The target is the medium/long-chain acyl-CoA thioesterase YigI from Bacillales.

Target sequence: MIATDFDQIRSDFETSEFFRHLGLRITRLDEEDVELYLPYKQELDNVQSTVHGGFYMSVLDTMMGLKIRQLGFEAPVTIQMQTQFLKPLIGESMTARAALINQNRSTVLIEGKLFNQAGELIGYSTATFKVSNTRK

Starting minibinder: SSERERRERFFQNIIRAHVEAVAEYLEKKGVKLTKRERNQIIDAVVEKVFNAVMSGKLKFDPGQDKENYQMLKKLFLEELERVRQ

The two are predicted to dock like this:
Amino acid sequence: MIATDFDQIRSDFETSEFFRHLGLRITRLDEEDVELYLPYKQELDNVQSTVHGGFYMSVLDTMMGLKIRQLGFEAPVTIQMQTQFLKPLIGESMTARAALINQNRSTVLIEGKLFNQAGELIGYSTATFKVSNTRK
Amino acid sequence: SSERERRERFFQNIIRAHVEAVAEYLEKKGVKLTKRERNQIIDAVVEKVFNAVMSGKLKFDPGQDKENYQMLKKLFLEELERVRQ
């Protein structure tokens, strides 16, 4: 089968305990794009900056891995990730998106972005992932 | 028609995400829900909110996430009471 199985990708992520623990929802997943949403979590209103940093990195890593799968690559594994923590998330929902920067035979360079409800960039990453070579 | 349907489905999914976050919070605070009750209540609240917004009787304004949360919590608890009669 040469077509990407978006139902399988959705299932792979939504049945993951870690994905569910983060509270993430897949709000778009099709041949053109993918998007994650985090509805307002009352628990995050009382967080330290350290908790925000780790949480942002976890969401960004998940977002970028999902984007890699949406693009048709398999088995993404994070090699390196660099993150900028730009604004806190307090009292708000969050949207996450990602985009491919470059690809080689077995590696993918990707960027991930977190936005608050005002559309401001609150977190930004670039990362290199190892992927399985599922291409011909 | 399919663009309108996609936008409405997307909006329903956003409402659902917020209602699920309320359910998770209430469960953390000790409200005990069976899986059947949880799904039934979430579905009912999503439908009620979606219909009220589409008819102009309710706002679900993304800039009002705390207010939306409190409204959804009230509706969730009302529906829980109704289901357990």

All structures and binding effects here are computed predictions, with no experimental measurement behind them.

In the binder's first helix, Glu24 forms a salt bridge with target Arg25. Does Glu24→Lys make predicted binding worse or better? Worse, most likely. No convincing bound arrangement emerges, probably because the substitution replaces an attraction with two facing positive charges.

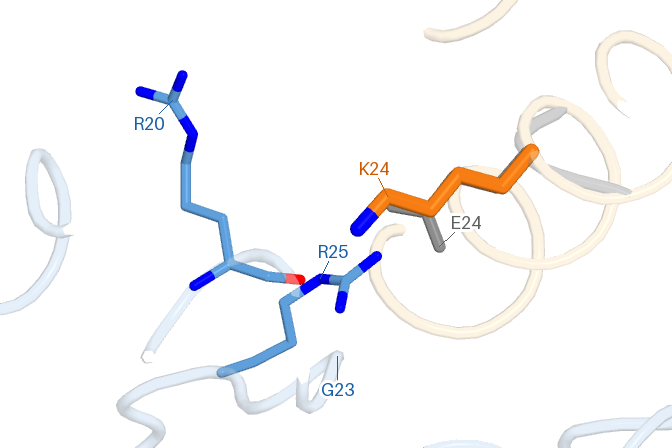
Glu24→Lys is laid onto the starting pose near target Arg20, Gly23 and Arg25, with the old side chain gray, the new one orange and target residues blue. The close-ups each come from a single predicted structure, whose polar contacts are dashed; the text counts only contacts that most of the models share.

On the same helix, Phe10 only grazes target Thr27 and Glu35. What verdict would you give Phe10→Tyr? Favourable; predicted binding goes up. Tyrosine rests against both residues and hydrogen-bonds to Glu35, so its added hydroxyl plausibly anchors the ring. This variant becomes the parent, the best design so far, on which the next round builds.

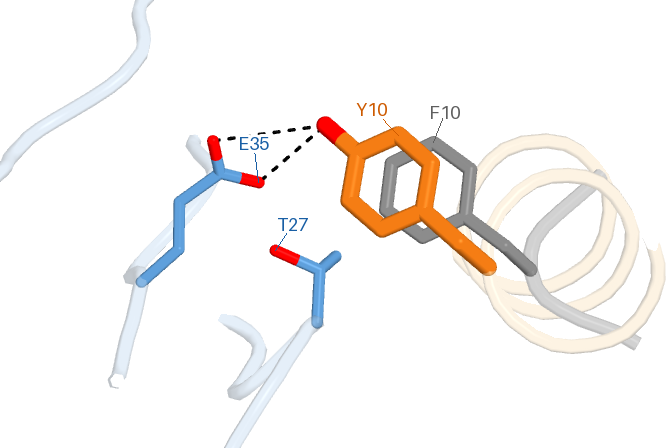
Phe10→Tyr is shown with target Thr27 and Glu35.

Binder Glu24 still pairs with target Arg25. After Glu24→Leu, is the binder expected to bind more or less avidly? Far less avidly, it seems, and its placement becomes uncertain. Leucine brings no repulsion, so the missing salt bridge is the likely shared problem, though that does not explain why leucine costs more than lysine.

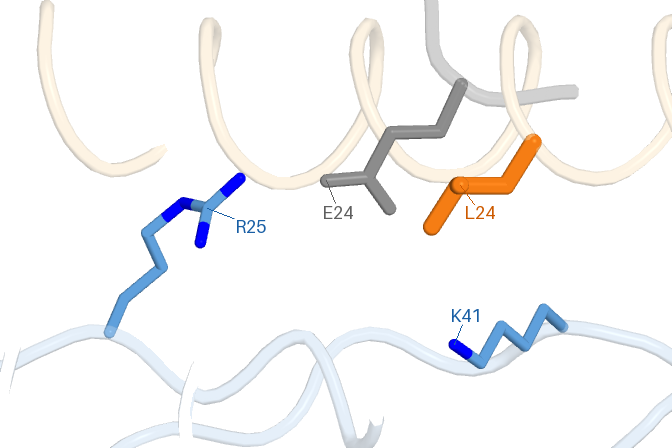
Glu24→Leu is shown with target Arg25 and Lys41.

One helical turn earlier, binder Glu20 also lies against target Arg25 and forms a salt bridge with it. Would the Glu20→Tyr variant be predicted to bind less well than the parent? Yes, much less well, with no reliable docking. A bulky neutral ring presumably cannot replace the carboxylate's attraction to arginine.

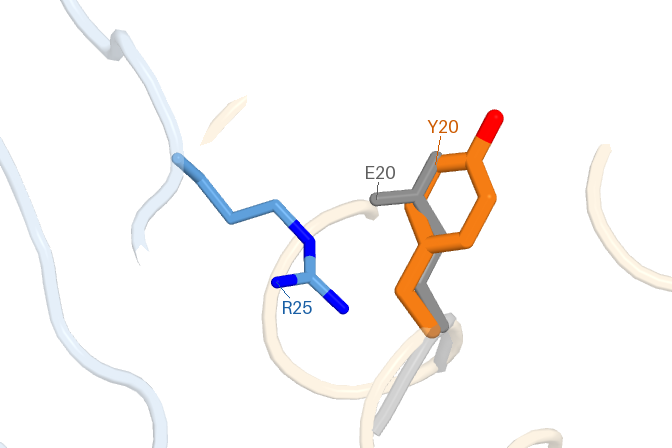
Glu20→Tyr is laid onto the parent's pose beside target Arg25.

Ile14, in the first helix, nestles against target Thr27 and Tyr37. Does modelled binding get worse or better with Ile14→Leu? Worse, most likely. Leucine keeps Tyr37 but loses Thr27, although binder His18 gains a hydrogen bond to target Ser93. Isoleucine branches closer to the backbone, which may let it reach both neighbours.

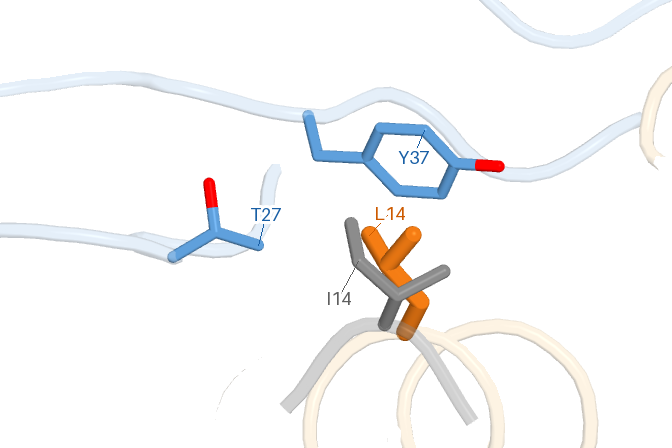
Ile14→Leu is shown with target Thr27 and Tyr37.

Further along that helix, Ala21 sits against target Pro39. What is your verdict on Ala21→Pro? Strongly unfavourable; predicted binding drops sharply, and no dependable complex is found. Proline lacks the backbone NH that a helix needs, and probably distorts the stretch carrying binder Glu20 and Glu24.

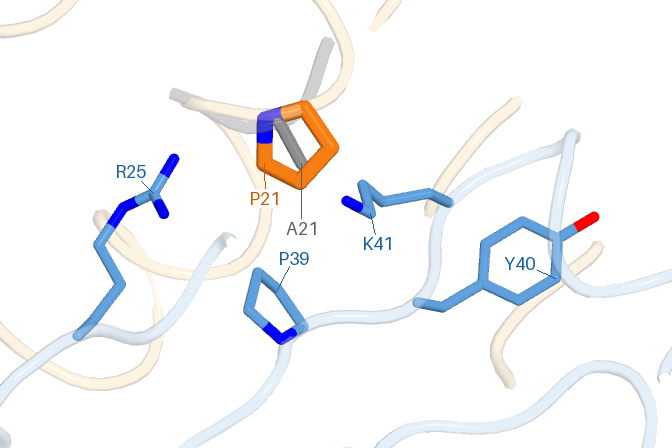
Ala21→Pro is laid onto the parent's pose near target Arg25, Pro39, Tyr40 and Lys41.

In the binder's third helix, Tyr69 leans on target Tyr40 and Gln42. After Tyr69→Met, is computed binding more or less avid? Much less avid, it seems, leaving the bound position in doubt. Flexible methionine probably cannot reproduce the broad, flat surface that the ring offers these two residues.

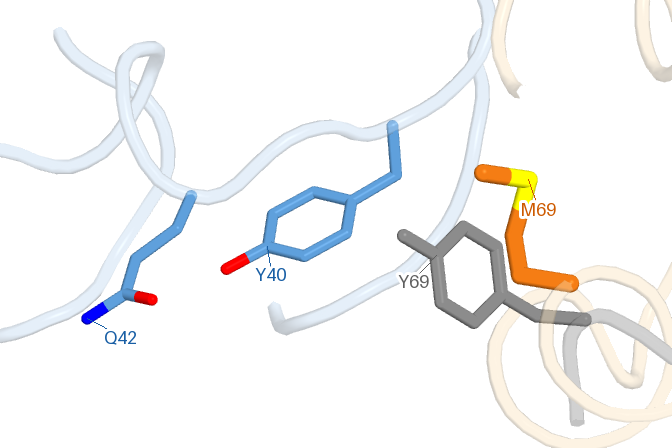
Tyr69→Met is shown with target Tyr40 and Gln42.

Binder Tyr10 covers target Thr27 and Glu35 and hydrogen-bonds to the latter. Would Tyr10→Met be expected to bind less well than the parent? Yes, less well, and without a trustworthy placement. Methionine has neither a ring nor a side-chain hydrogen-bond donor, the combination that appears to suit this spot.

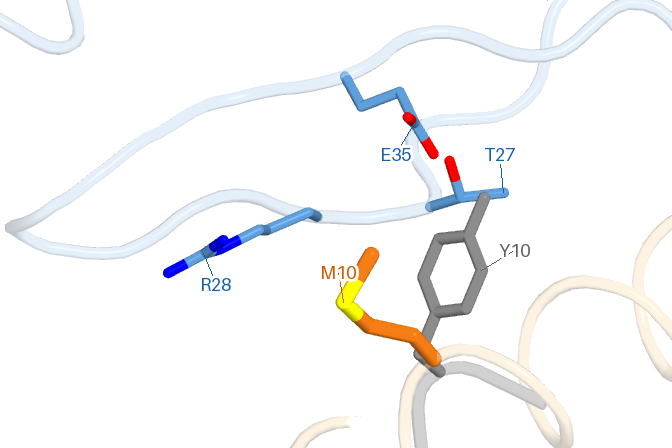
Tyr10→Met is shown with target Thr27, Arg28 and Glu35.

Binder Glu20 remains paired with target Arg25. Can you tell whether Glu20→Arg makes predicted binding worse or better? Far worse, most likely, with no credible bound arrangement. Like tyrosine, arginine removes the salt bridge, and it would also set a positive charge against another.

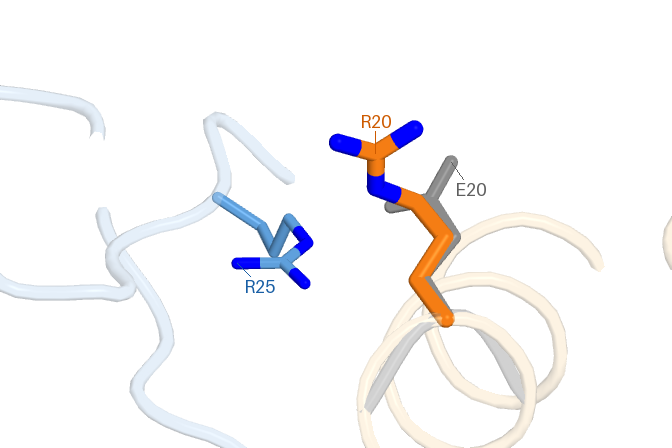
Glu20→Arg is laid onto the parent's pose beside target Arg25.

Ala17, in the first helix, tucks against target Arg25, Tyr37 and Pro39. What verdict would you give Ala17→Glu? Very unfavourable; modelled binding falls steeply, and the docking becomes unreliable. Despite the nearby arginine, a carboxylate may be hard to bury in this snug space, where it loses access to water.

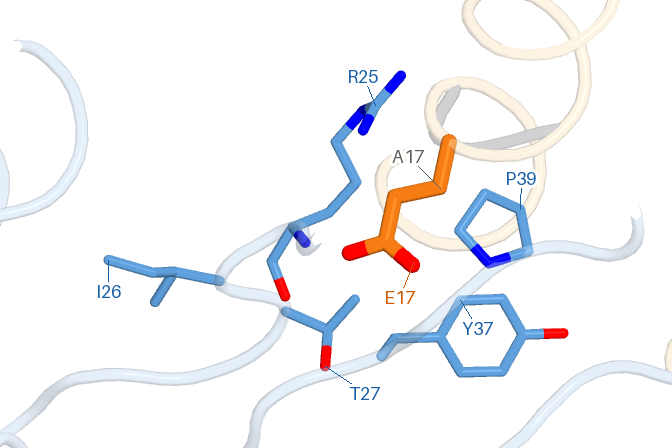
Ala17→Glu is laid onto the parent's pose near target Arg25, Thr27, Tyr37 and Pro39.

Binder Ala17 has those same three neighbours in this round. After Ala17→Trp, is the binder predicted to bind more or less avidly? Less avidly, it seems. Tryptophan touches target Arg25, Thr27 and Tyr37 but leaves Pro39. Binder Lys66 and Tyr69 gain hydrogen bonds, but binder Tyr10 loses both its Thr27 contact and its bond to Glu35, and binder Lys28 approaches the like-charged target Lys41. The large ring seems to shift the interface, though it is tolerated better than glutamate.

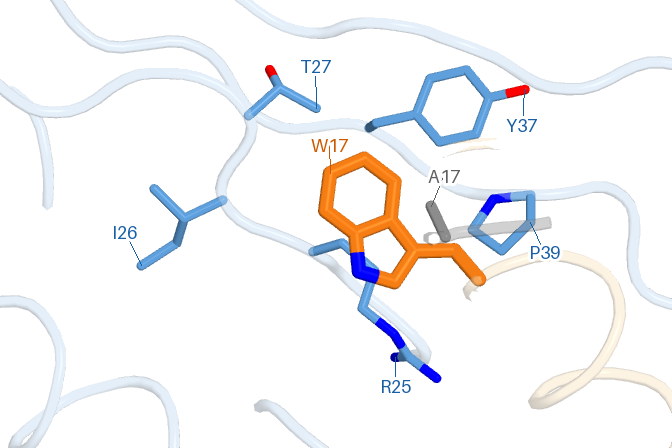
Ala17→Trp is shown with target Arg25, Thr27, Tyr37 and Pro39.

Lys66, in the third helix, lies along target Tyr40 and forms a salt bridge with target Asp45. Would Lys66→Glu be expected to bind less well than the parent? Yes, far less well, and the binder finds no convincing position. Reversing the charge removes the bridge and probably repels Asp45.

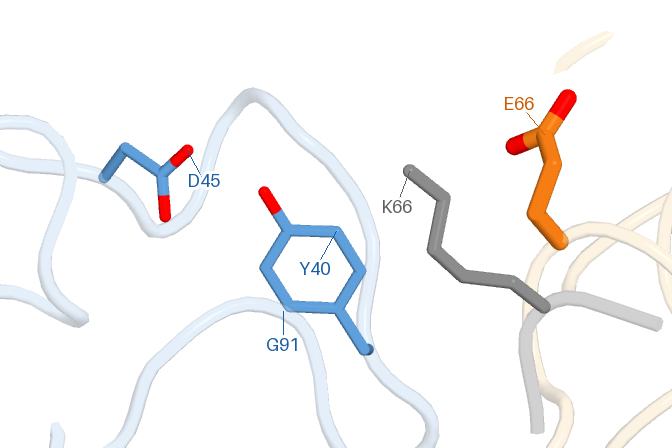
Lys66→Glu is shown with target Tyr40, Asp45 and Gly91.

Near the start of the first helix, Arg6 forms a salt bridge with target Glu32 but sits close to the like-charged target Arg28. Does computed binding get worse or better with Arg6→Lys? Better, most likely. Lysine keeps both the bridge and the awkward neighbour, so the contacts do not explain the gain. This variant is the new parent.

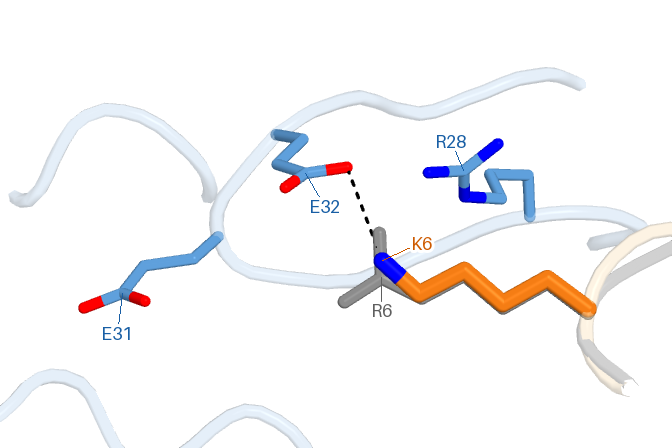
Arg6→Lys is shown with target Arg28, Glu31 and Glu32.

Binder Lys66 still meets target Tyr40 and Asp45. What is your verdict on Lys66→Met? Strongly unfavourable; predicted binding goes far down, with no dependable placement. Methionine offers a similarly long chain without the charge. Together with the glutamate result, this suggests that the positive tip matters.

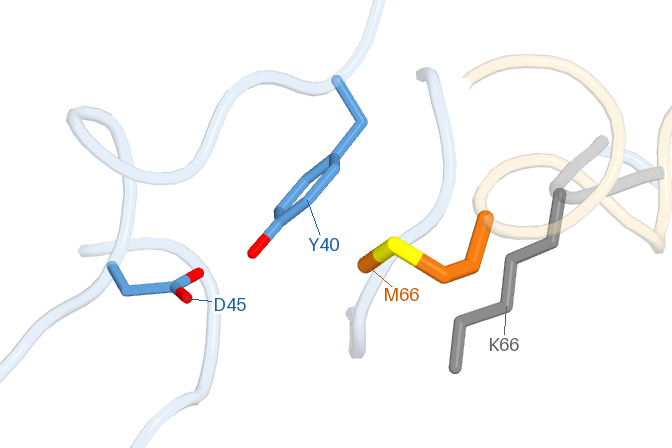
Lys66→Met is shown with target Tyr40 and Asp45.

Next door, binder Asp65 touches target Tyr40 and hydrogen-bonds to both the backbone and side chain of target Ser93. After Asp65→Met, is modelled binding more or less avid? Far less avid, it seems, and the complex becomes uncertain. Methionine probably cannot replace the short carboxylate's double hold on this target loop.

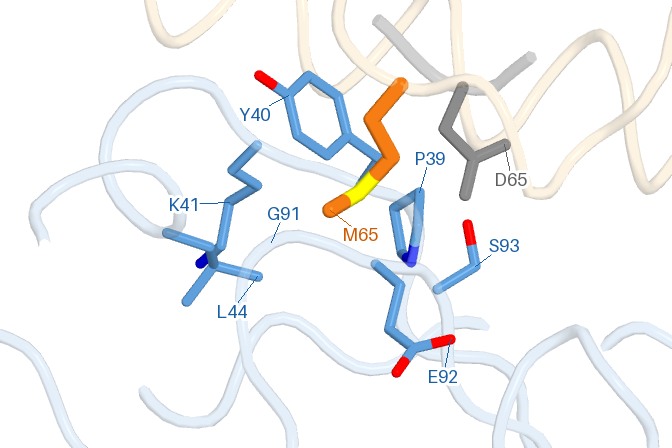
Asp65→Met is laid onto the parent's pose near target Tyr40, Glu92 and Ser93.

Binder Tyr10 retains its contacts with target Thr27 and Glu35. Would Tyr10→Trp be predicted to bind less well than the parent? No, about as well. Tryptophan rests on Thr27 and hydrogen-bonds to Glu35, though it no longer lies snugly against the latter. Its ring NH apparently stands in for the hydroxyl, supplying a donor that phenylalanine and methionine lack. The parent keeps tyrosine.

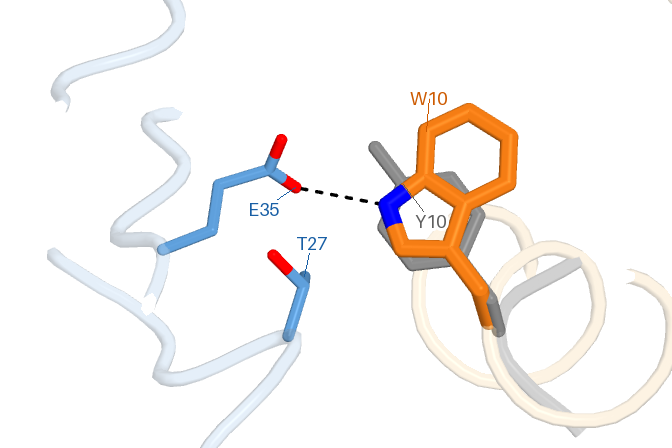
Tyr10→Trp is shown with target Thr27 and Glu35.

His18, in the first helix, hydrogen-bonds to target Tyr37 and presses against both Tyr37 and Pro39. Does His18→Asn make predicted binding worse or better? Much better, most likely. Asparagine keeps both interactions with Tyr37 and releases Pro39. Binder Tyr25 now touches target Glu43, binder Asp65 settles against target Ser93, and binder Glu3 nears the like-charged target Glu32. Meanwhile, binder Ala17 leaves Pro39, and binder Glu20 keeps only its salt bridge to target Arg25. The smaller side chain may let the helices seat better, though these mixed changes do not fully explain so large a gain. This variant becomes the parent.

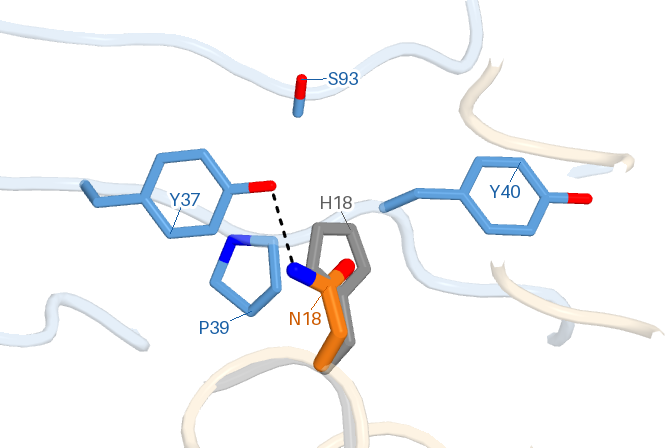
His18→Asn is shown with target Tyr37, Pro39, Tyr40 and Ser93.

Binder Glu20 holds target Arg25 through that salt bridge. What verdict would you give Glu20→Asp? Neutral; predicted binding is essentially flat. The shorter acid still makes the bridge, suggesting that charge matters more here than reach. The parent keeps glutamate.

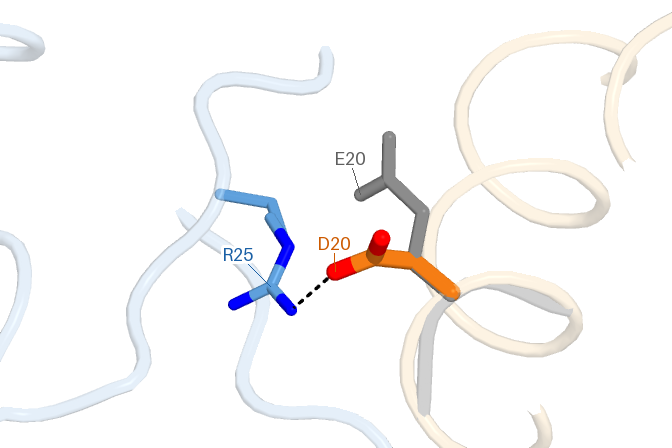
Glu20→Asp is shown with target Arg25.

The best design overall carries Arg6→Lys + Phe10→Tyr + His18→Asn. It has a confidently modelled interface and is predicted to bind far better than the starting design.

Final sequence: SSEREKRERYFQNIIRANVEAVAEYLEKKGVKLTKRERNQIIDAVVEKVFNAVMSGKLKFDPGQDKENYQMLKKLFLEELERVRQ

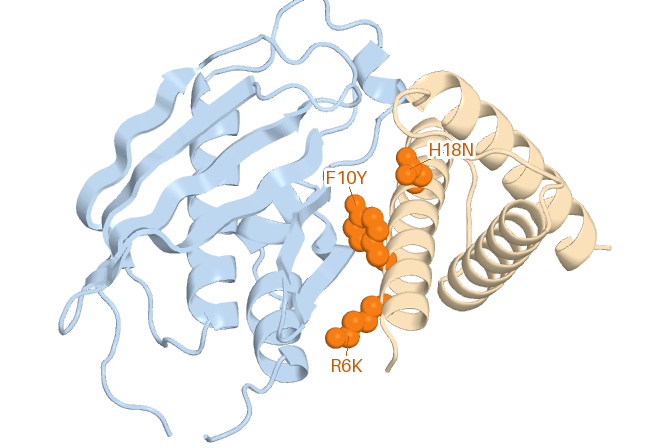
The final complex shows the target in pale blue, the binder in pale orange and the side chains that differ from the start as orange spheres.

Along the binder's first helix, the predictions favour acids at positions 20 and 24, both facing target Arg25, and an aromatic hydrogen-bond donor at 10 for target Thr27 and Glu35. Around target Tyr37 and Pro39, they favour isoleucine at 14, small alanines at 17 and 21, and a compact, polar asparagine at 18. Lysine is preferred to arginine at 6, where it pairs with target Glu31 and Glu32 in the final model.

In the third helix, they favour Asp65 for bonding to target Ser93, with Lys66 and Tyr69 against target Tyr40. The case for Lys66 rests on its substitutions, since its bridge to target Asp45 is absent from the final model.

The predictions argue against removing or reversing the charges at binder positions 20, 24, 65 and 66, placing bulk or an acid at 17, putting proline at 21, or trading the rings at 10 and 69 for methionine.